# Minibinder edits against a nucleotidyltransferase family protein

The target is a nucleotidyltransferase family protein from Actinomycetota.

Target sequence: MALSADDLRQILSDHGISTVVIGAHAANRYRLEVRSTIDLDLLATTLDGAAEALRAAGCDVRSVSDDGLEYLVCARLGSARVDVLLAETDYQRLAIDRAVDGVLTVEDVIVHKLIAGRPRDLDDIASILAAGVSIDETYVVEHSTSWGVDDRWRLLRDRGR

Starting binder: MISEEDEKLAYFRQLRRQFESIKEARDKNGKINPTNISQIKRFLLSLFLSYFGDLDPEEEKEFKELLA

Backbone model:
Amino acid sequence: MALSADDLRQILSDHGISTVVIGAHAANRYRLEVRSTIDLDLLATTLDGAAEALRAAGCDVRSVSDDGLEYLVCARLGSARVDVLLAETDYQRLAIDRAVDGVLTVEDVIVHKLIAGRPRDLDDIASILAAGVSIDETYVVEHSTSWGVDDRWRLLRDRGR
Amino acid sequence: MISEEDEKLAYFRQLRRQFESIKEARDKNGKINPTNISQIKRFLLSLFLSYFGDLDPEEEKEFKELLA
């Protein structure tokens, strides 16, 4: 039986690893035209046991550690692709706490993409703005400023006006 | 047209500048904390590593030096 990215996410959940959907899949919740994306990007407060559970399911798993702390797990099985990022910072944990039905709020999608700052990430934000979604801009300004990326937000907002 | 290698290097340099800017701002405000700085570094690295699978050895060395 072929496993989907959602099946891999469920395996994580069955092993006590709750996740929040981020990235392009999360952004698609708030834009009019969904963008095709290969990877399911997830945020979790623990990665303990994640690589082992996914390997036991048959995935090729890349585990990235720093001084014994595993902070990124990337799993591949056929066409299923899942990347799990460890949420260590106060901001990432706040974003998880604010999530709705396991998906980042629109504001936290925007903040994460401002932090990432690739042209594609900024395009994703522009598409959300074009959809006319209601956004708490004070929250976005506060957190983008804390991450030193408020200039990116200002440029996008100015172009959208 | 920018090659994939040039795009990767440009993004790495962007993340490095961003990381240094965050450190400078926190140092000036007396908010620099080695634990929090390591957490921020790992988050930015996880974005880079998630977006670009295999690093060439020189990029890997440079990024790891940011963690040292």

All structures and binding outcomes here are computed predictions, with no experimental measurements behind them.

1. If we introduce Q18L into the starting binder, we see tighter predicted binding. In helix 1, Q18 hydrogen-bonds to target R152 and the backbone of target I115, while leucine keeps only the packing against target V149. A nonpolar side chain may suit this spot, though new contacts elsewhere, including binder F43 with target H112, could also help. This design becomes the running best.

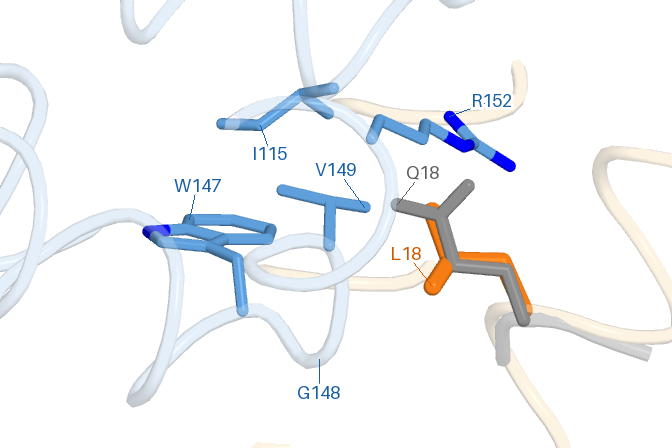
Q18L beside target I115, V149 and R152, with the old side chain gray, the new one orange and target residues blue. Only one of the repeated predictions is pictured each time, with dashes for its possible hydrogen bonds; the text follows the consensus of the predictions, so the two can differ.

2. The modelled grip of the L18I/G53P/K64Q variant neither tightens nor loosens. Isoleucine still rests on target V149, and the loop proline hardly reaches the target. Binder Q64 adds a hydrogen bond to target Y71, while binder S50 loses its bond to target D83. Gains and losses may cancel, and the edits are not kept.

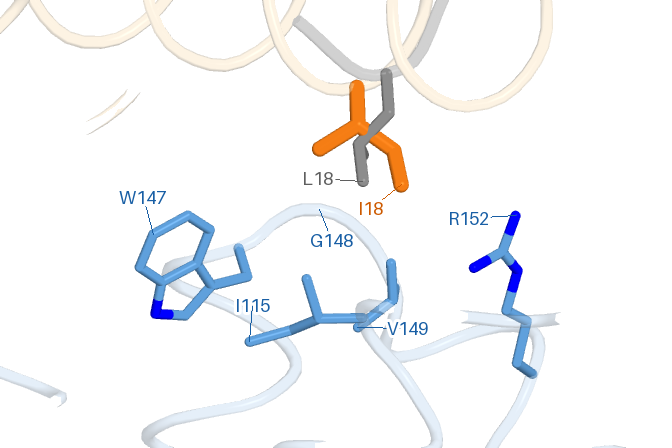
L18I beside target I115, W147 and V149.

3. The Y11E variant shows reduced predicted binding. Binder Y11, in helix 1, lies against target A116 and R118 and hydrogen-bonds to the A116 backbone. Glutamate retains only the R118 packing and forms no salt bridge, despite its complementary charge.

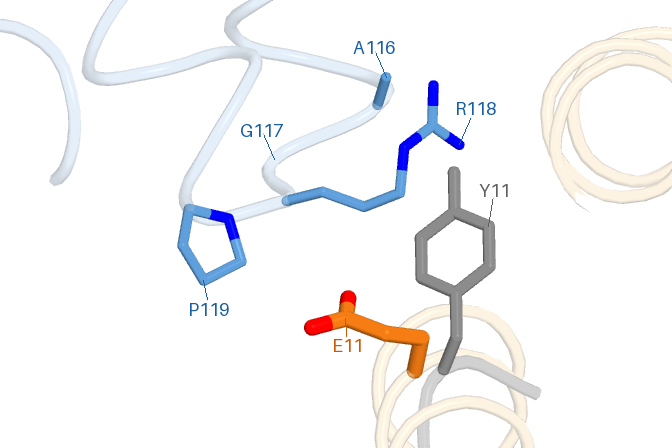
Y11E beside target A116, G117 and R118.

4. With Q39Y/R42H/E60I, we can expect looser binding. In helix 2, Y39 adds contact with target T89, but H42 trades arginine's salt bridges to target D66 and E88 for hydrogen bonds. In helix 3, I60 gives up a salt bridge to target R62. Lost charge pairing is a plausible cause, though no edit is tested alone.

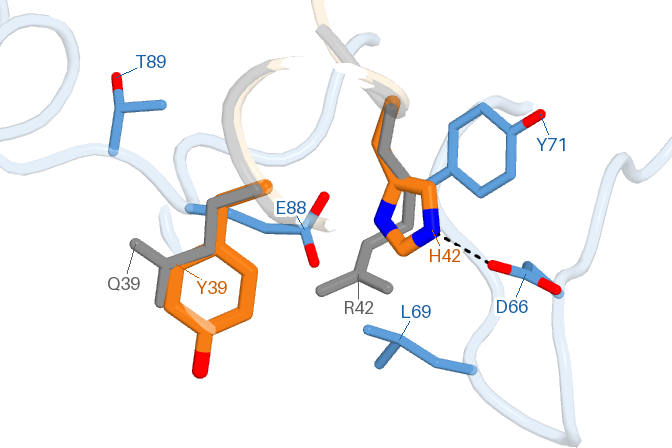
R42H and Q39Y among target D66, Y71, E88 and T89.

5. The predicted grip of the Y11H variant loosens. Histidine preserves the hydrogen bond to the target A116 backbone and the contact with target R118, but no longer packs against A116. The hydrogen bond alone seems unable to stand in for tyrosine's larger ring.

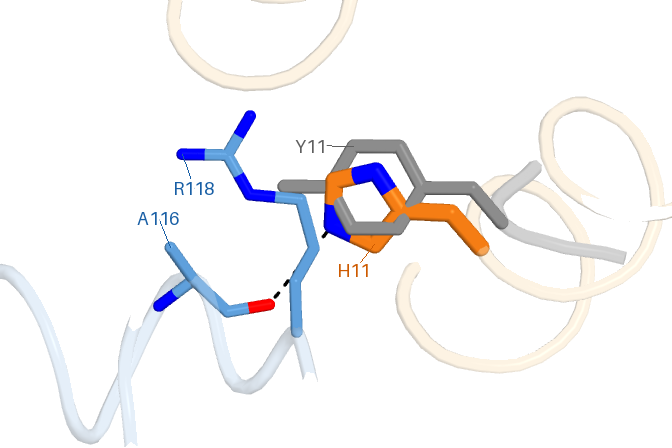
Y11H beside target A116 and R118.

6. The Y11L variant shows weaker computed binding. Leucine touches target R118 but loses both the bond and the packing with target A116, and new contacts from binder Q14 and Y51 to A116 do not compensate. Position 11 appears to benefit from having both tyrosine's ring and its hydroxyl.

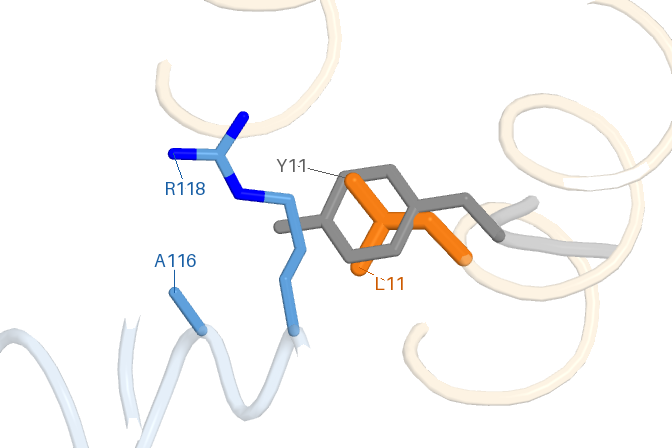
Y11L next to target A116 and R118.

7. If we introduce K41D, predicted binding becomes far looser. Binder K41, in helix 2, forms a salt bridge with target D66. Aspartate would put a negative charge near that acid, so repulsion is a reasonable inference, but the variant cannot be placed reliably enough to read its contacts.

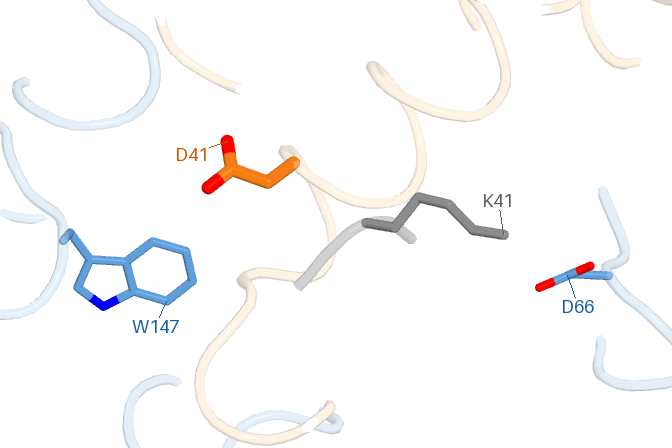
K41D overlaid on the earlier design's pose, with target D66 and W147.

8. The modelled grip of the F43I/L49T/G53K variant loosens sharply. In the running best, F43 of helix 2 nestles among target L85, Q92, H112, I115 and W147, and binder L49 leans on target V64. Smaller side chains may leave these surfaces poorly covered. The variant's binding geometry is uncertain, however, and the loop lysine may share the blame.

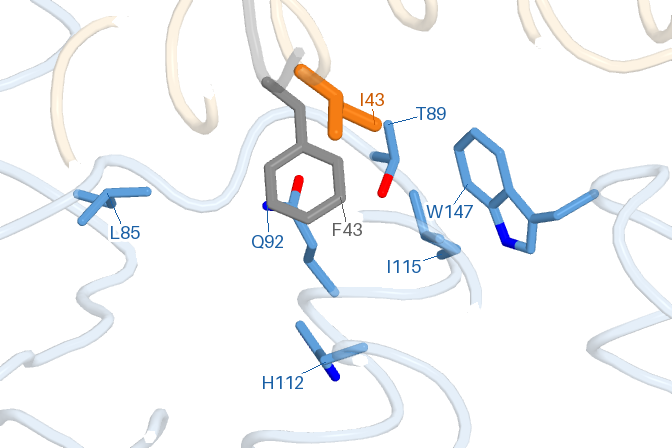
F43I among target L85, Q92, H112, I115 and W147.

9. The F43P variant shows greatly reduced predicted binding, and no dependable placement emerges. Proline removes the aromatic ring from a largely hydrophobic pocket and lacks the backbone NH that a helix uses for hydrogen bonding. Either effect could account for the loss.

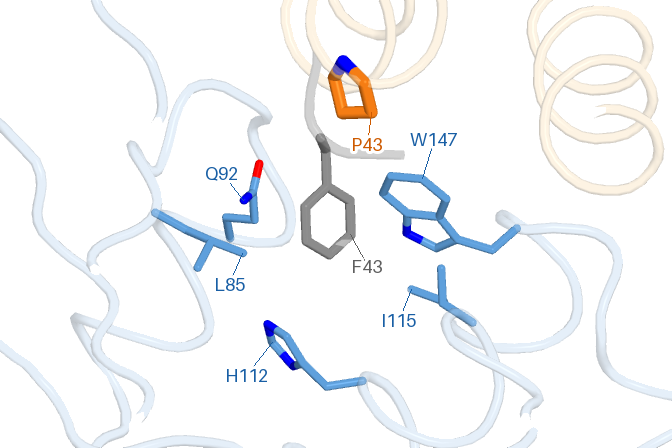
F43P overlaid on the earlier design's pose, with target L85, H112, I115 and W147.

10. With L18V/L49M/G53S, we see looser predicted binding. The shorter V18 only grazes target V149, and M49 loses the packing on target V64. Binder S53 gains hydrogen bonds to target R62 and R76, but the salt bridge from binder K41 to target D66 disappears, and binder R17 sits near the like-charged target R152. Poorer packing and charge pairing may outweigh the new bonds.

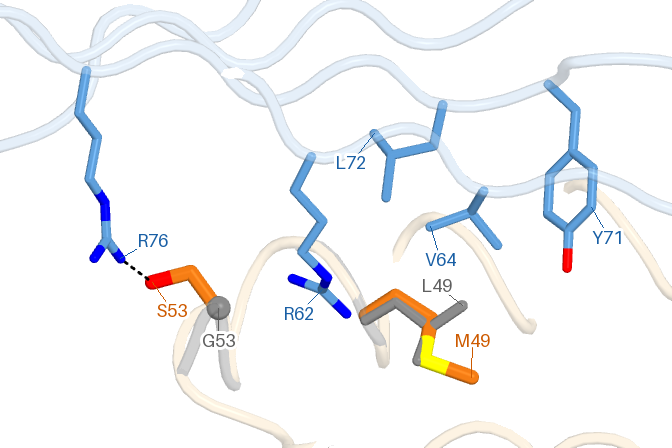
L49M and G53S near target R62, V64 and R76.

11. The computed grip of the G53S variant holds about steady. Here the loop serine merely brushes target R62, R76 and R81, without the hydrogen bonds it makes in design 10. This suggests that the loss there owes more to L18V, L49M or both. The running best still carries only Q18L.

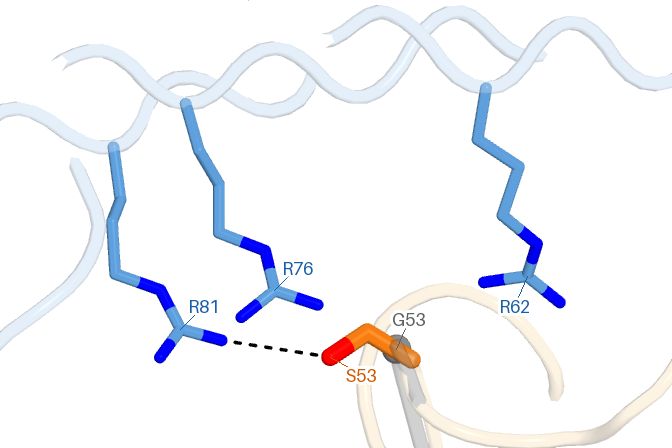
G53S near target R62, R76 and R81.

12. If we introduce L44Y, we can expect much looser binding. Binder L44, in helix 2, scarcely reaches target I115, whereas tyrosine presses against target I115 and W147. Meanwhile, binder Q14, L18 and I22 lose their respective contacts with target G117, V149 and W147. The bulky ring may make its own contacts by crowding out helix 1.

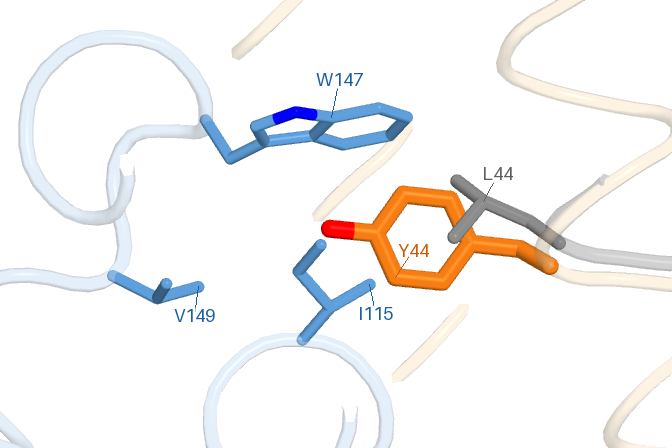
L44Y beside target I115, W147 and V149.

13. The predicted grip of the I22V/R42Q/L55I variant loosens greatly. Binder V22 nearly loses touch with target W147, and neutral Q42 cannot form arginine's salt bridges to target D66 and E88. A backbone hydrogen bond to target R62 shifts from binder L49 to I55. As in design 4, the charge at position 42 may matter, but its effect is not isolated.

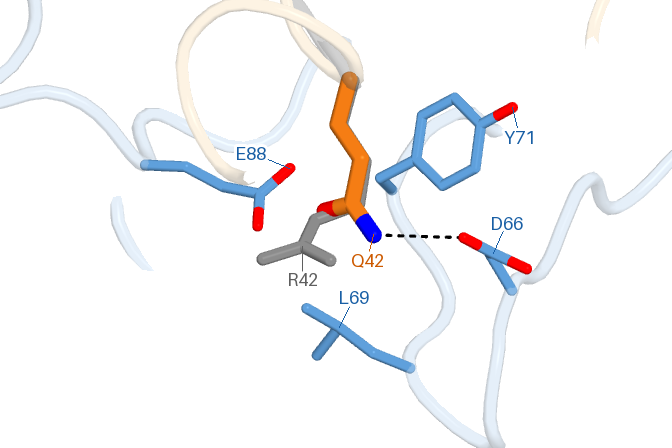
R42Q among target D66, L69, Y71 and E88.

14. The Q39K/L49F/K64Q variant shows improved predicted binding. Binder K39 keeps the contact with target E88 and brings an opposite charge, though no salt bridge appears. F49 retains the backbone bond to target R62 and offers target V64 a larger side chain. In helix 3, Q64 keeps the bond to the target S65 backbone and adds a hydrogen bond and packing with target Y71. K64Q also occurs in design 2 without a net gain, and no single edit can take the credit. All three are carried into the new running best.

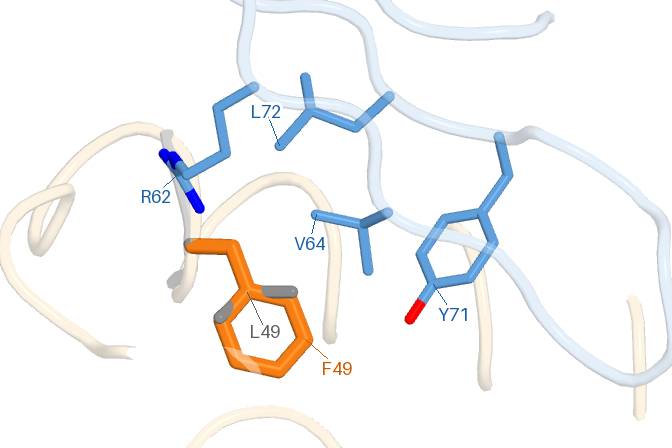
L49F beside target R62, V64, Y71 and L72.

15. With Y11R/L18Y/L47F, we see far looser modelled binding. In the running best, Y11 and L47 both lie against target A116, and L18 meets target V149. Arginine could repel target R118, and the larger rings could crowd the interface, but the variant's position is too uncertain to confirm either idea.

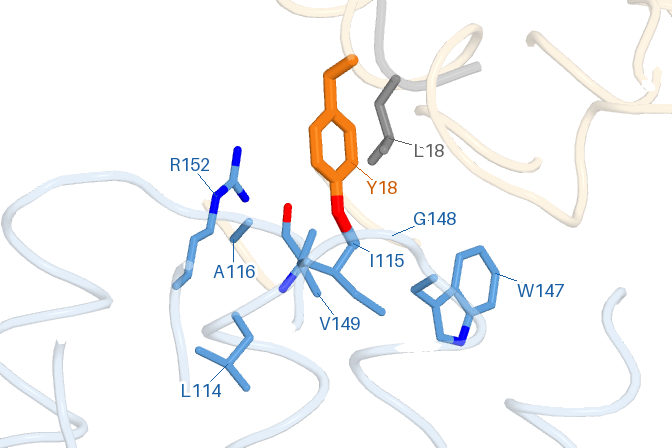
L18Y among target I115, W147, V149 and R152.

16. The expected grip of the K41R/R42Q/E60D variant loosens severely. In the running best, K41 only skims target D66, while R42 forms salt bridges with target D66 and E88, and E60 pairs with target R62. Glutamine removes a charge and aspartate shortens the acid's reach, which might break those pairings. No trustworthy arrangement of the complex is available to check this.

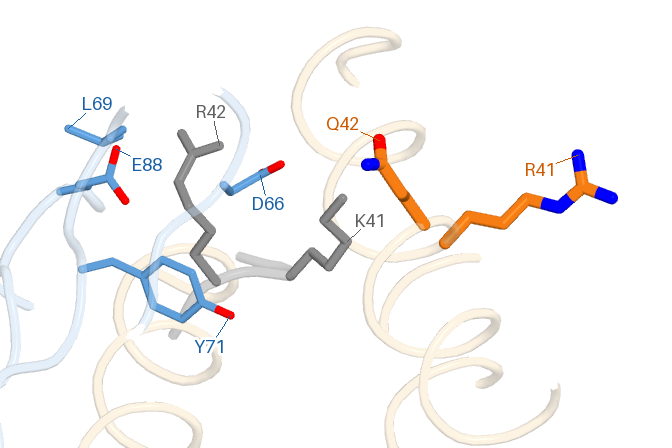
R42Q and K41R overlaid on the earlier design's pose, with target D66, Y71 and E88.

The overall best is design 14, which carries Q18L/Q39K/L49F/K64Q. Its interface is modelled with confidence, and it is predicted to bind far better than the starting binder.

Final binder: MISEEDEKLAYFRQLRRLFESIKEARDKNGKINPTNISKIKRFLLSLFFSYFGDLDPEEEKEFQELLA

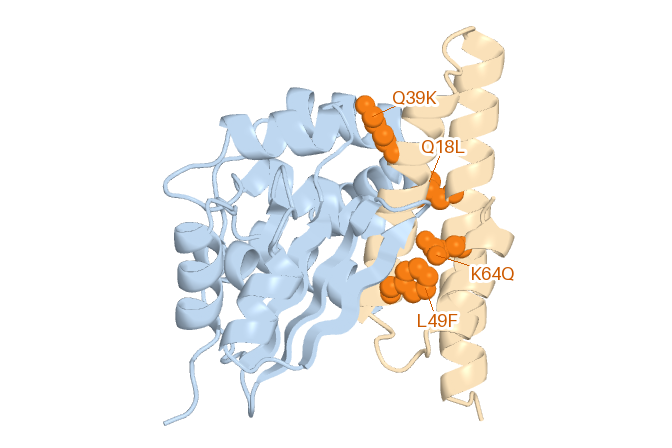
The final complex, with the target pale blue, the binder pale orange and the side chains changed from the start as orange spheres.

The predictions favor a binder whose helix 2 combines hydrophobic packing with matched charges. That means phenylalanine at 43 for the pocket around target I115 and W147, and arginine at 42 between target D66 and E88, although R42 is only ever changed alongside other residues. On helix 1, they favor tyrosine at 11 against target A116 and R118, a medium-sized nonpolar side chain such as leucine at 18 against target V149, and probably isoleucine at 22 against target W147. Binder K39, F49 and Q64 are favored as a set, with E60 retained to pair with target R62. Loop position 53 tolerates serine but gains nothing from it.

The predictions disfavor an acid at binder position 41, proline at 43, a bulky tyrosine at 44, and glutamate, histidine or leucine at 11. They also warn against adding a contact that costs the binder its existing ones.